Scientist: The target is a CinA C-terminal domain-containing protein from Spirochaetaceae.

Target sequence: MSLDNVQSLIDLCRGKKIRIVTAESCTGGLIGGALTDLSGSSDIFWGGFLTYANEAKSAILGVSEDTLETKGAVSEEVVRQMLDAALVKSGTELSIAVSGVAGPGGGTPEKPVGTVWIGVALKGYAYDIRKYLFDGNRQFVREKTVLTAVKMAENIILNDSCLDSK

Starting minibinder: MKLEEALEELRKKYPDYKVEFKEIDGKNFIILSKDGNFLYQMKKVDDNEEEVKRVLDLAMKMVKSSEEMDKEQ

All structures and binding effects here are computed predictions, not experimental measurements.

Binder F38 grazes target W117 and D128 to R130, while binder K61 rests on target N159. Do F38->E and K61->T weaken binding?

Colleague: Yes, predicted binding is far weaker. The mutant has no reliable pose, so its contacts can't tell us why.

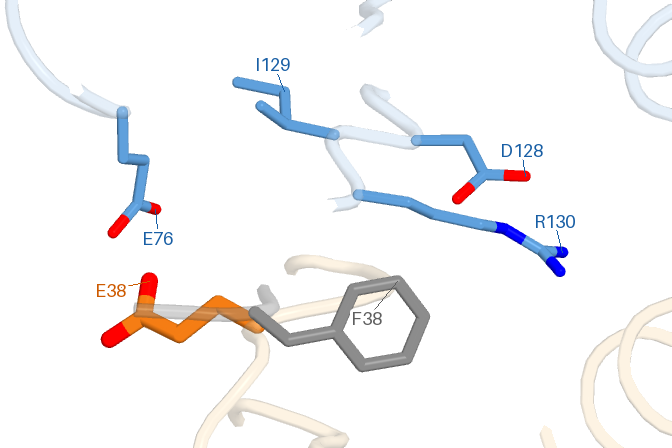
F38->E near target E76, D128 and R130, with the old side chain gray, the new one orange and target residues blue. Dashes in these pictures mark polar contacts in a single prediction; a bond that most other predictions lack is treated as absent in the text.

Scientist: Binder K34 has no steady partner, and Y40 brushes target Y127. Do K34->G and Y40->H make the association less stable?

Colleague: Yes, the modelled association is less stable. H40 skims target D128 and I129, and binder K43 and K44 gain contacts with target A126 and Y125. Binder D25 loses its salt bridge to target R80. Glycine may also loosen the binder's second strand.

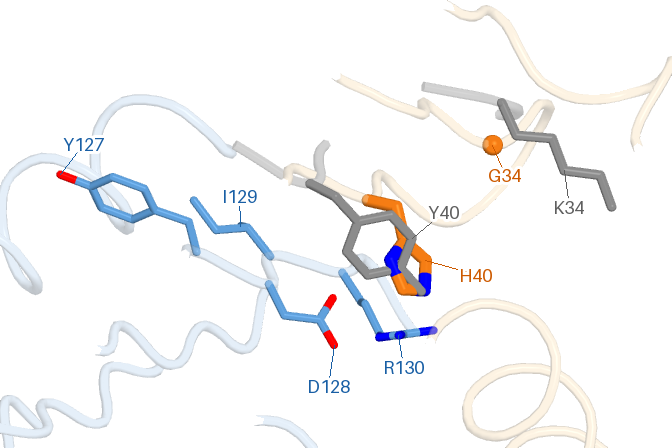
Y40->H and K34->G, with target Y127 to R130.

Scientist: Binder F38 and Y40 both lightly touch the target strand running from Y127 to R130. Is binding better after F38->E with Y40->L, or not?

Colleague: Not. It's predicted to be much worse, with no dependable pose. F38->E is shared with the first mutant, and its charge may be unwelcome near target D128, but neither mutant isolates it.

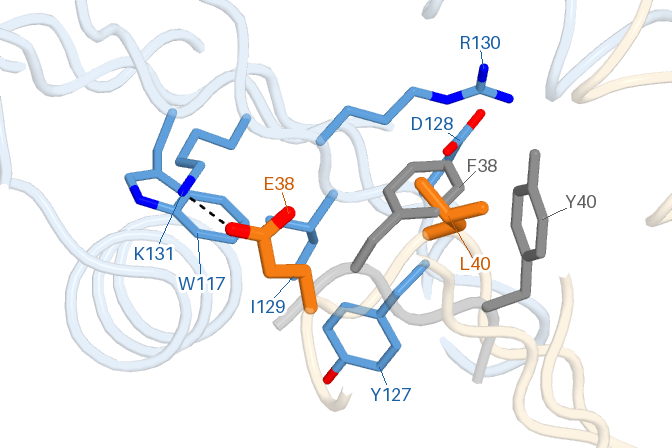
F38->E and Y40->L, with target W117 and Y127 to K131.

Scientist: Binder D25 pairs with target R80, and M62 lies against target D128, I156 and N159. Are D25->W and M62->Y gain-of-affinity mutations?

Colleague: No, together they sharply reduce predicted affinity and leave the pose uncertain. Tryptophan can't keep the salt bridge, and a rigid tyrosine may fit poorly where flexible methionine sits.

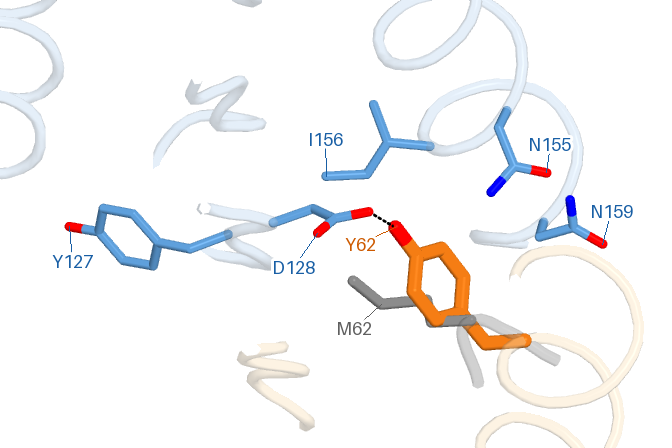
M62->Y, with target D128, I156 and N159.

Scientist: Do D25->L and Y40->V, replacing the partner of target R80 and the ring near target Y127, weaken binding?

Colleague: No, predicted binding looks about the same, so the starting design remains the current lead. L25 has no steady contact, and V40 grazes target Y125 and A126. Binder N37 gains hydrogen bonds to target E76 and I129, which may offset the lost salt bridge.

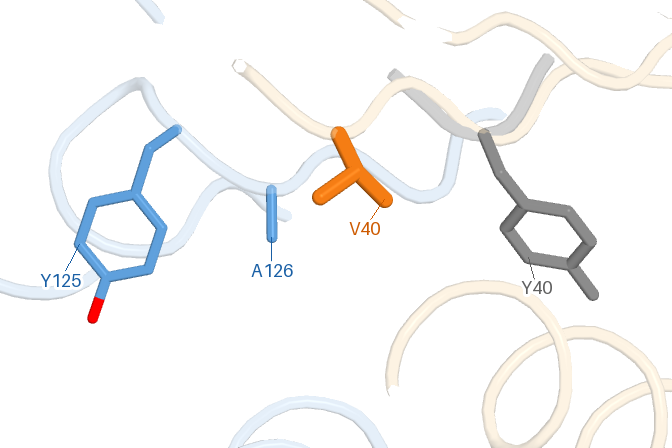
Y40->V near target Y125 and A126, with the old binder laid onto the new pose.

Scientist: Binder I24 just reaches target R80, and F38 skims the target strand. Do I24->R and F38->I make the association less stable?

Colleague: Yes, far less stable in the prediction, with no trustworthy pose. The arginine might repel target R80, though its effect can't be separated from the isoleucine's.

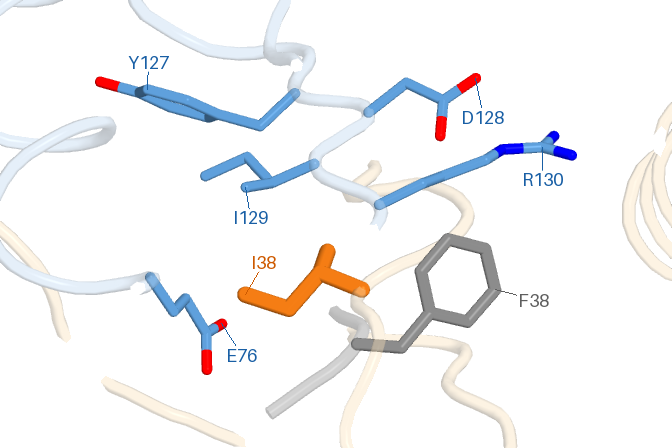
F38->I, with target E76 and Y127 to R130.

Scientist: Back to binder F38, near target W117, and binder K61, on target N159. Is binding better after F38->W and K61->V, or not?

Colleague: Not. It's computed to be far worse, and no clear pose emerges. Tryptophan may be too bulky, and valine generally suits a helix poorly.

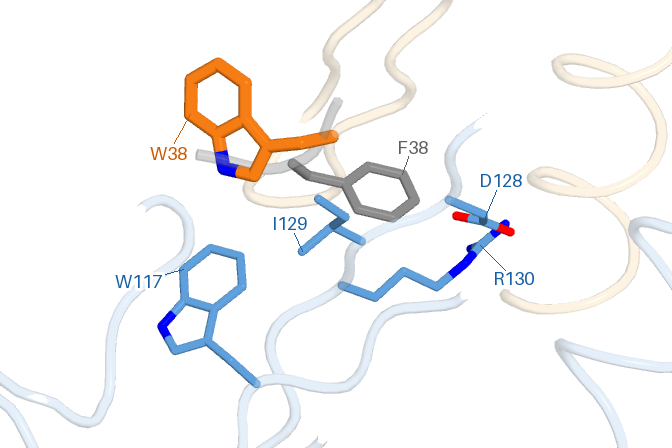
F38->W, with target W117 and D128 to R130.

Scientist: Binder F29 leans on target Y127, F38 makes only glancing contacts, and R54 has no steady partner. Do F29->V, F38->Q and R54->M bring a gain of affinity?

Colleague: No, expected affinity falls steeply, and the pose is unresolved. Shrinking F29 plausibly removes useful aromatic packing, but any of the three could contribute.

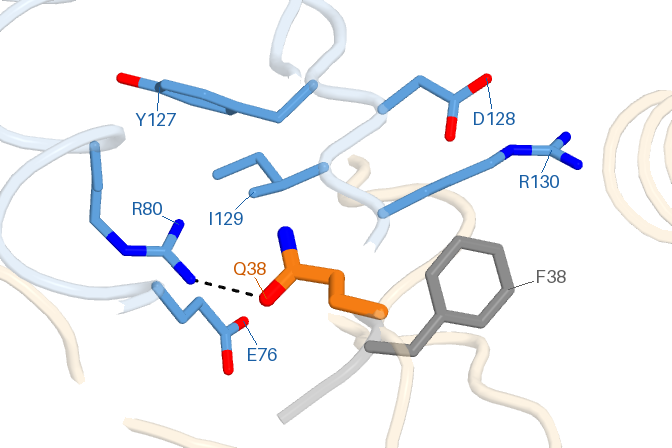
F38->Q, with target E76, R80 and Y127 to R130.

Scientist: On the binder's second helix, L58 and K61 both meet target N159, while R54 lacks a lasting contact. Do R54->P, L58->M and K61->Y weaken binding?

Colleague: Yes, greatly, according to the prediction. There's no reliable pose to inspect, but proline lacks the backbone NH that a helix needs and may distort this one.

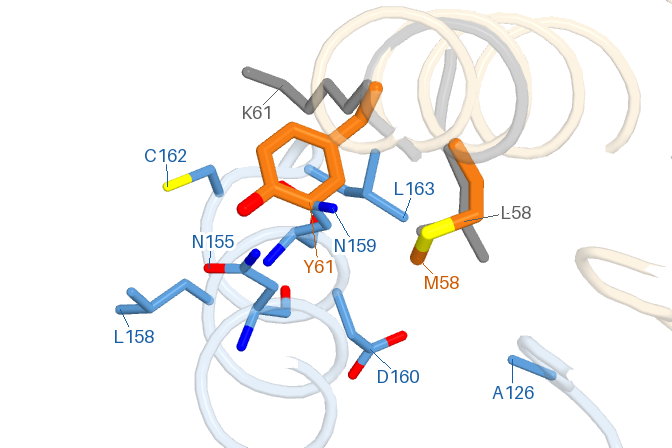
L58->M and K61->Y near target N159, C162 and L163, with the mutant laid onto the earlier design's pose.

Scientist: Binder F38 brushes the target around I129, and K43 brushes target Y125. Do F38->N and K43->A make the association less stable?

Colleague: No, the predicted association becomes far more stable, and this mutant is now the current lead. N38 lies against target K131 and forms a backbone hydrogen bond with it, while A43 still only grazes target Y125. Binder L39 meets target R130, and Y40 meets target W117 and bonds to the backbone of target I129. Binder D25 loses its salt bridge, and M62 leaves target D128 and I156.

The binder's third strand seems to pair better with the target's strand. Backbone bonds don't require asparagine, though, and neither mutation can take the credit alone.

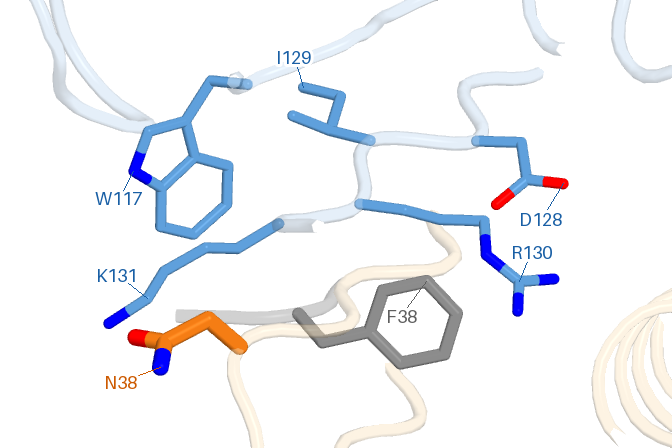
F38->N, with target W117 and D128 to K131.

Scientist: Binder Y40 now sits on target E76 and W117, A43 is near target Y125, and K61 touches target N159. Is binding better after Y40->H, A43->L and K61->R, or not?

Colleague: Better, yes, in the prediction, and all three join the current lead. H40 keeps the tyrosine's packing and backbone bond, L43 reaches target A126, and R61 spans target N159, C162 and L163. Binder L58 gains target L163, and M62 regains target I156. The larger side chains at 43 and 61 probably extend the packing. Y40->H also appears in an earlier losing mutant, so the surrounding sequence seems to matter.

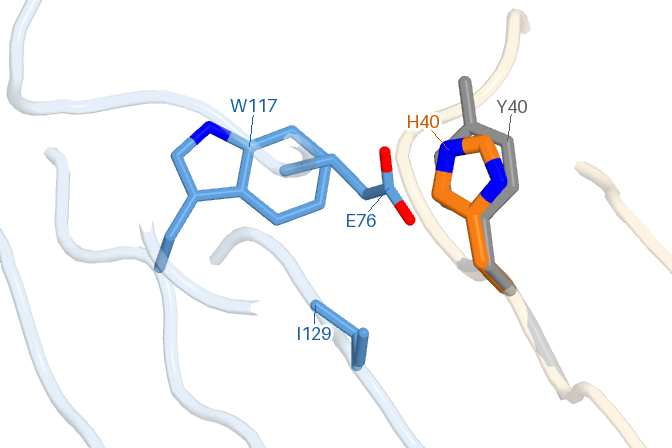
Y40->H, with target E76, W117 and I129.

Scientist: Binder K44 lies along target Y125 and bonds to its backbone, while V45 has no steady contact. Are K44->L and V45->I gain-of-affinity mutations?

Colleague: No, they greatly reduce predicted affinity. L44 loses target Y125, I45 only skims target G124, and binder N38 trades target K131 for R130. Changing one end of the strand seems to disturb pairing at the other.

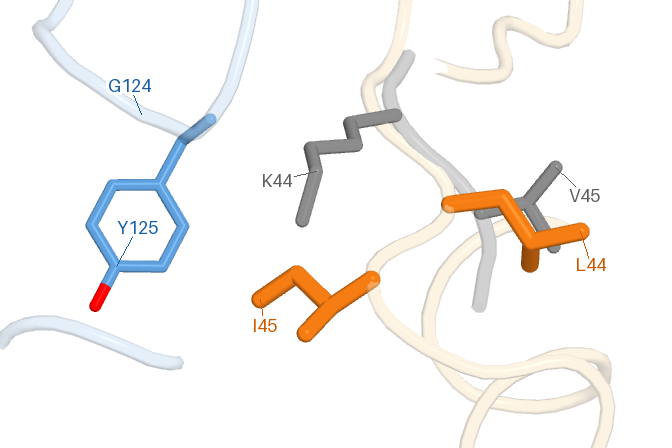
K44->L and V45->I near target G124 and Y125, with the old binder laid onto the new pose.

Scientist: Binder N37 grazes target W117, and L58 nestles against target N159 and L163. Do N37->F and L58->A weaken binding?

Colleague: Yes, modelled binding is much weaker, and the pose shifts. F37 settles on target R130, A58 only brushes target D160, and binder N38 loses target K131. Alanine is probably too short to replace leucine's packing, and the new ring may favor a different placement.

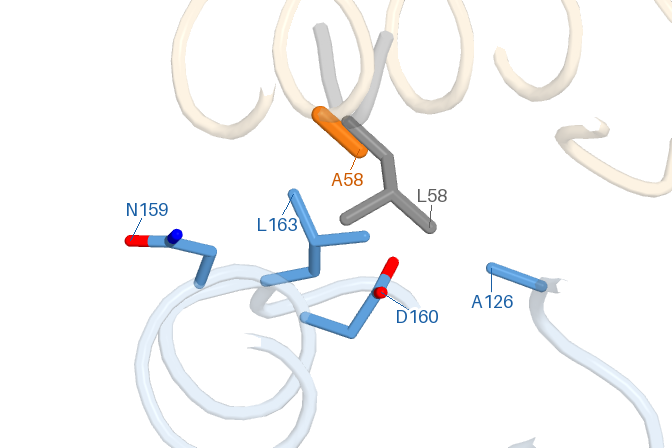
L58->A, with target N159, D160 and L163.

Scientist: Binder H40, M42 and K44 form backbone bonds with target I129, Y127 and Y125, respectively. Do H40->W, M42->L and K44->W make the association less stable?

Colleague: Yes, the computed association is much less stable. W40 moves to target D128, L42 to target A126, and W44 has no steady partner. Binder L39 takes over the bond to target I129, suggesting that the strand slips out of register.

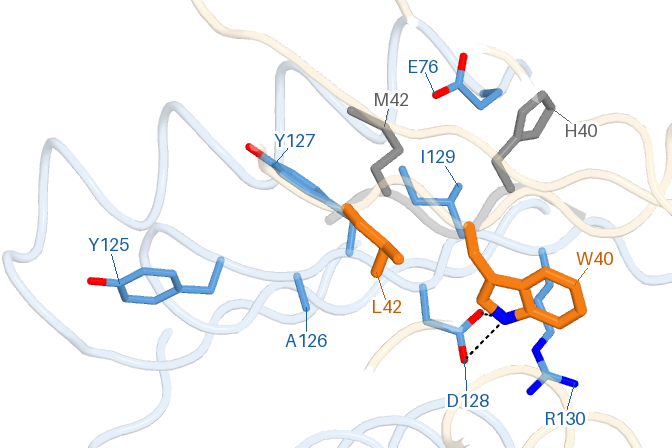
H40->W and M42->L, with target E76 and Y125 to R130.

Scientist: Binder K44 holds target Y125, binder R61 spans target N159, C162 and L163, and binder E72 grazes target K151. Is binding better after K44->L, R61->E and E72->R, or not?

Colleague: Not. It's predicted to be far worse. L44 lets go, E61 keeps only target N159, and R72 brings positive charge close to target K151. Binder N38 also loses target K131, as in the other K44->L mutant. Lost pairing, reduced packing and repulsion may all contribute.

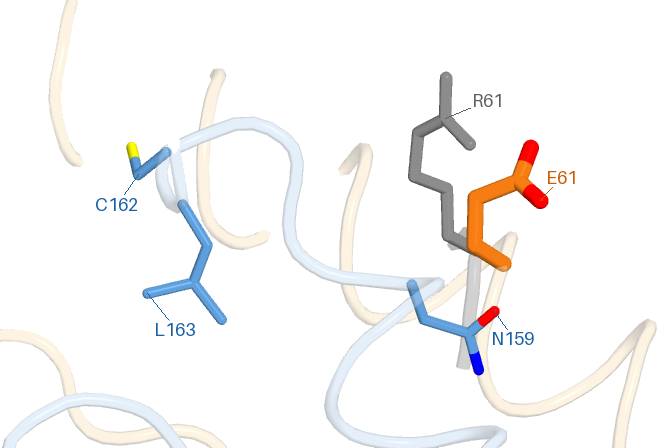
R61->E, with target N159, C162 and L163.

Scientist: Binder L39 rests on target R130, Q41 skims target Y127, D128 and R130, and binder M42 lies against target R80 and Y127. Do L39->Y, Q41->Y and M42->D bring a gain of affinity?

Colleague: No, predicted affinity drops sharply. Yet Y39 keeps target R130, binder Y41 and M62 both meet target D128, and D42 keeps target Y127 while forming a salt bridge with target R80. The contacts don't explain the drop, though stripping water from aspartate may be costly.

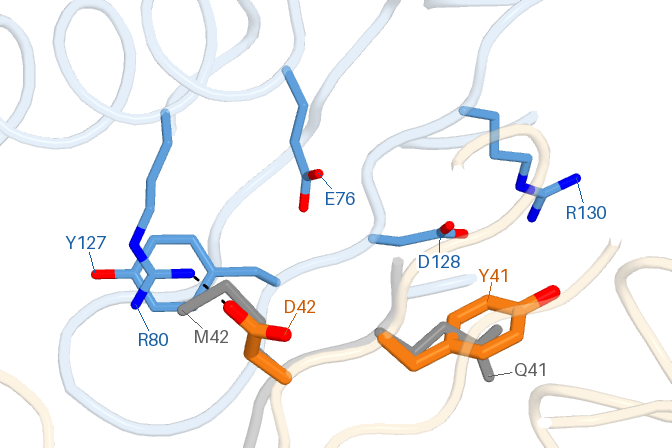
M42->D and Q41->Y, with target R80, Y127 and D128.

Scientist: Binder M42 covers target R80 and Y127, and L58 covers target N159 and L163. Do M42->W and L58->N weaken binding?

Colleague: Yes, they're predicted to. W42 keeps methionine's contacts, while N58 switches to hydrogen bonds with target D160 and S161. Binder L43 loses target A126, and R61 loses target C162. The polar bonds apparently don't repay the lost packing.

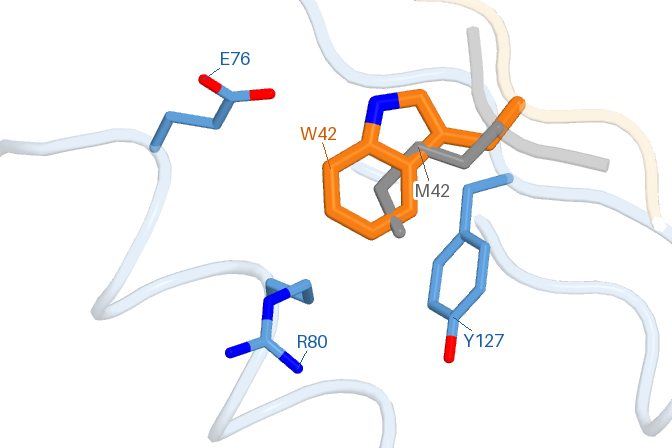
M42->W, with target E76, R80 and Y127.

Scientist: Binder K44 pairs with target Y125, D57 brushes target L163, and M69 lies on target K151 and M152. Do K44->H, D57->K and M69->D make the association less stable?

Colleague: Yes, far less stable as modelled. H44 keeps target Y125, and K57 rests on target L163. D69 forms a salt bridge with target K151 and a hydrogen bond with target N155. Losing methionine's nonpolar packing is a plausible cause, though it isn't isolated.

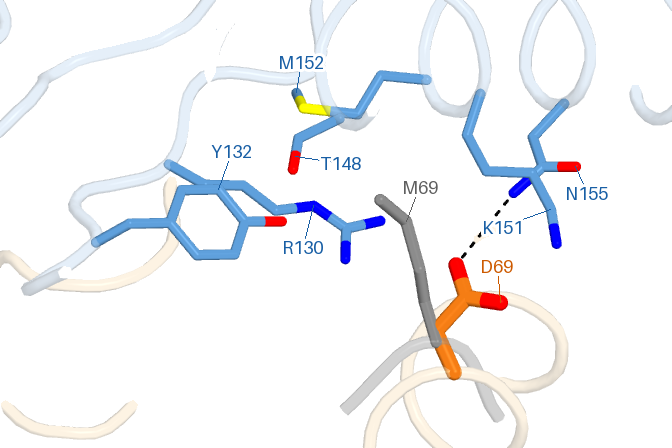
M69->D, with target K151, M152 and N155.

Scientist: Which design comes out best overall?

Colleague: The current lead, carrying F38->N, Y40->H, K43->L and K61->R, is predicted to bind far better than the start.

Final sequence: MKLEEALEELRKKYPDYKVEFKEIDGKNFIILSKDGNNLHQMLKVDDNEEEVKRVLDLAMRMVKSSEEMDKEQ

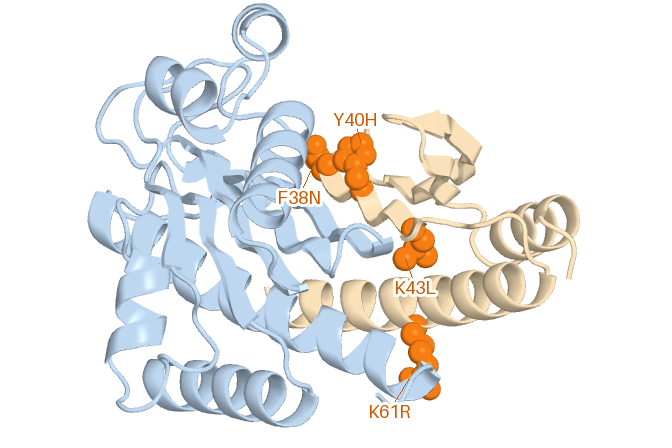
The final complex, with the target pale blue, the binder pale orange and side chains that differ from the start as orange spheres.

Scientist: What does this target want from a binder?

Colleague: The predictions favor a strand whose positions 38, 40, 42 and 44 pair with the backbones of target K131, I129, Y127 and Y125. The best combination has a small polar asparagine at 38, a modest ring at 40 against target E76 and W117, methionine at 42 and lysine at 44. Binder F29, L39 and L43 add nonpolar packing.

On the binder's helix, they favor hydrophobic L58, M62 and M69 and a long R61 along target K151 to L163, with binder S66 and D70 as polar partners for target R130.

Since the mutations come in groups, the cautions are tentative: avoid disturbing the strand register, putting proline in the helix, placing positive charge beside target K151, or trading nonpolar packing at binder 42, 58 or 69 for polar contacts.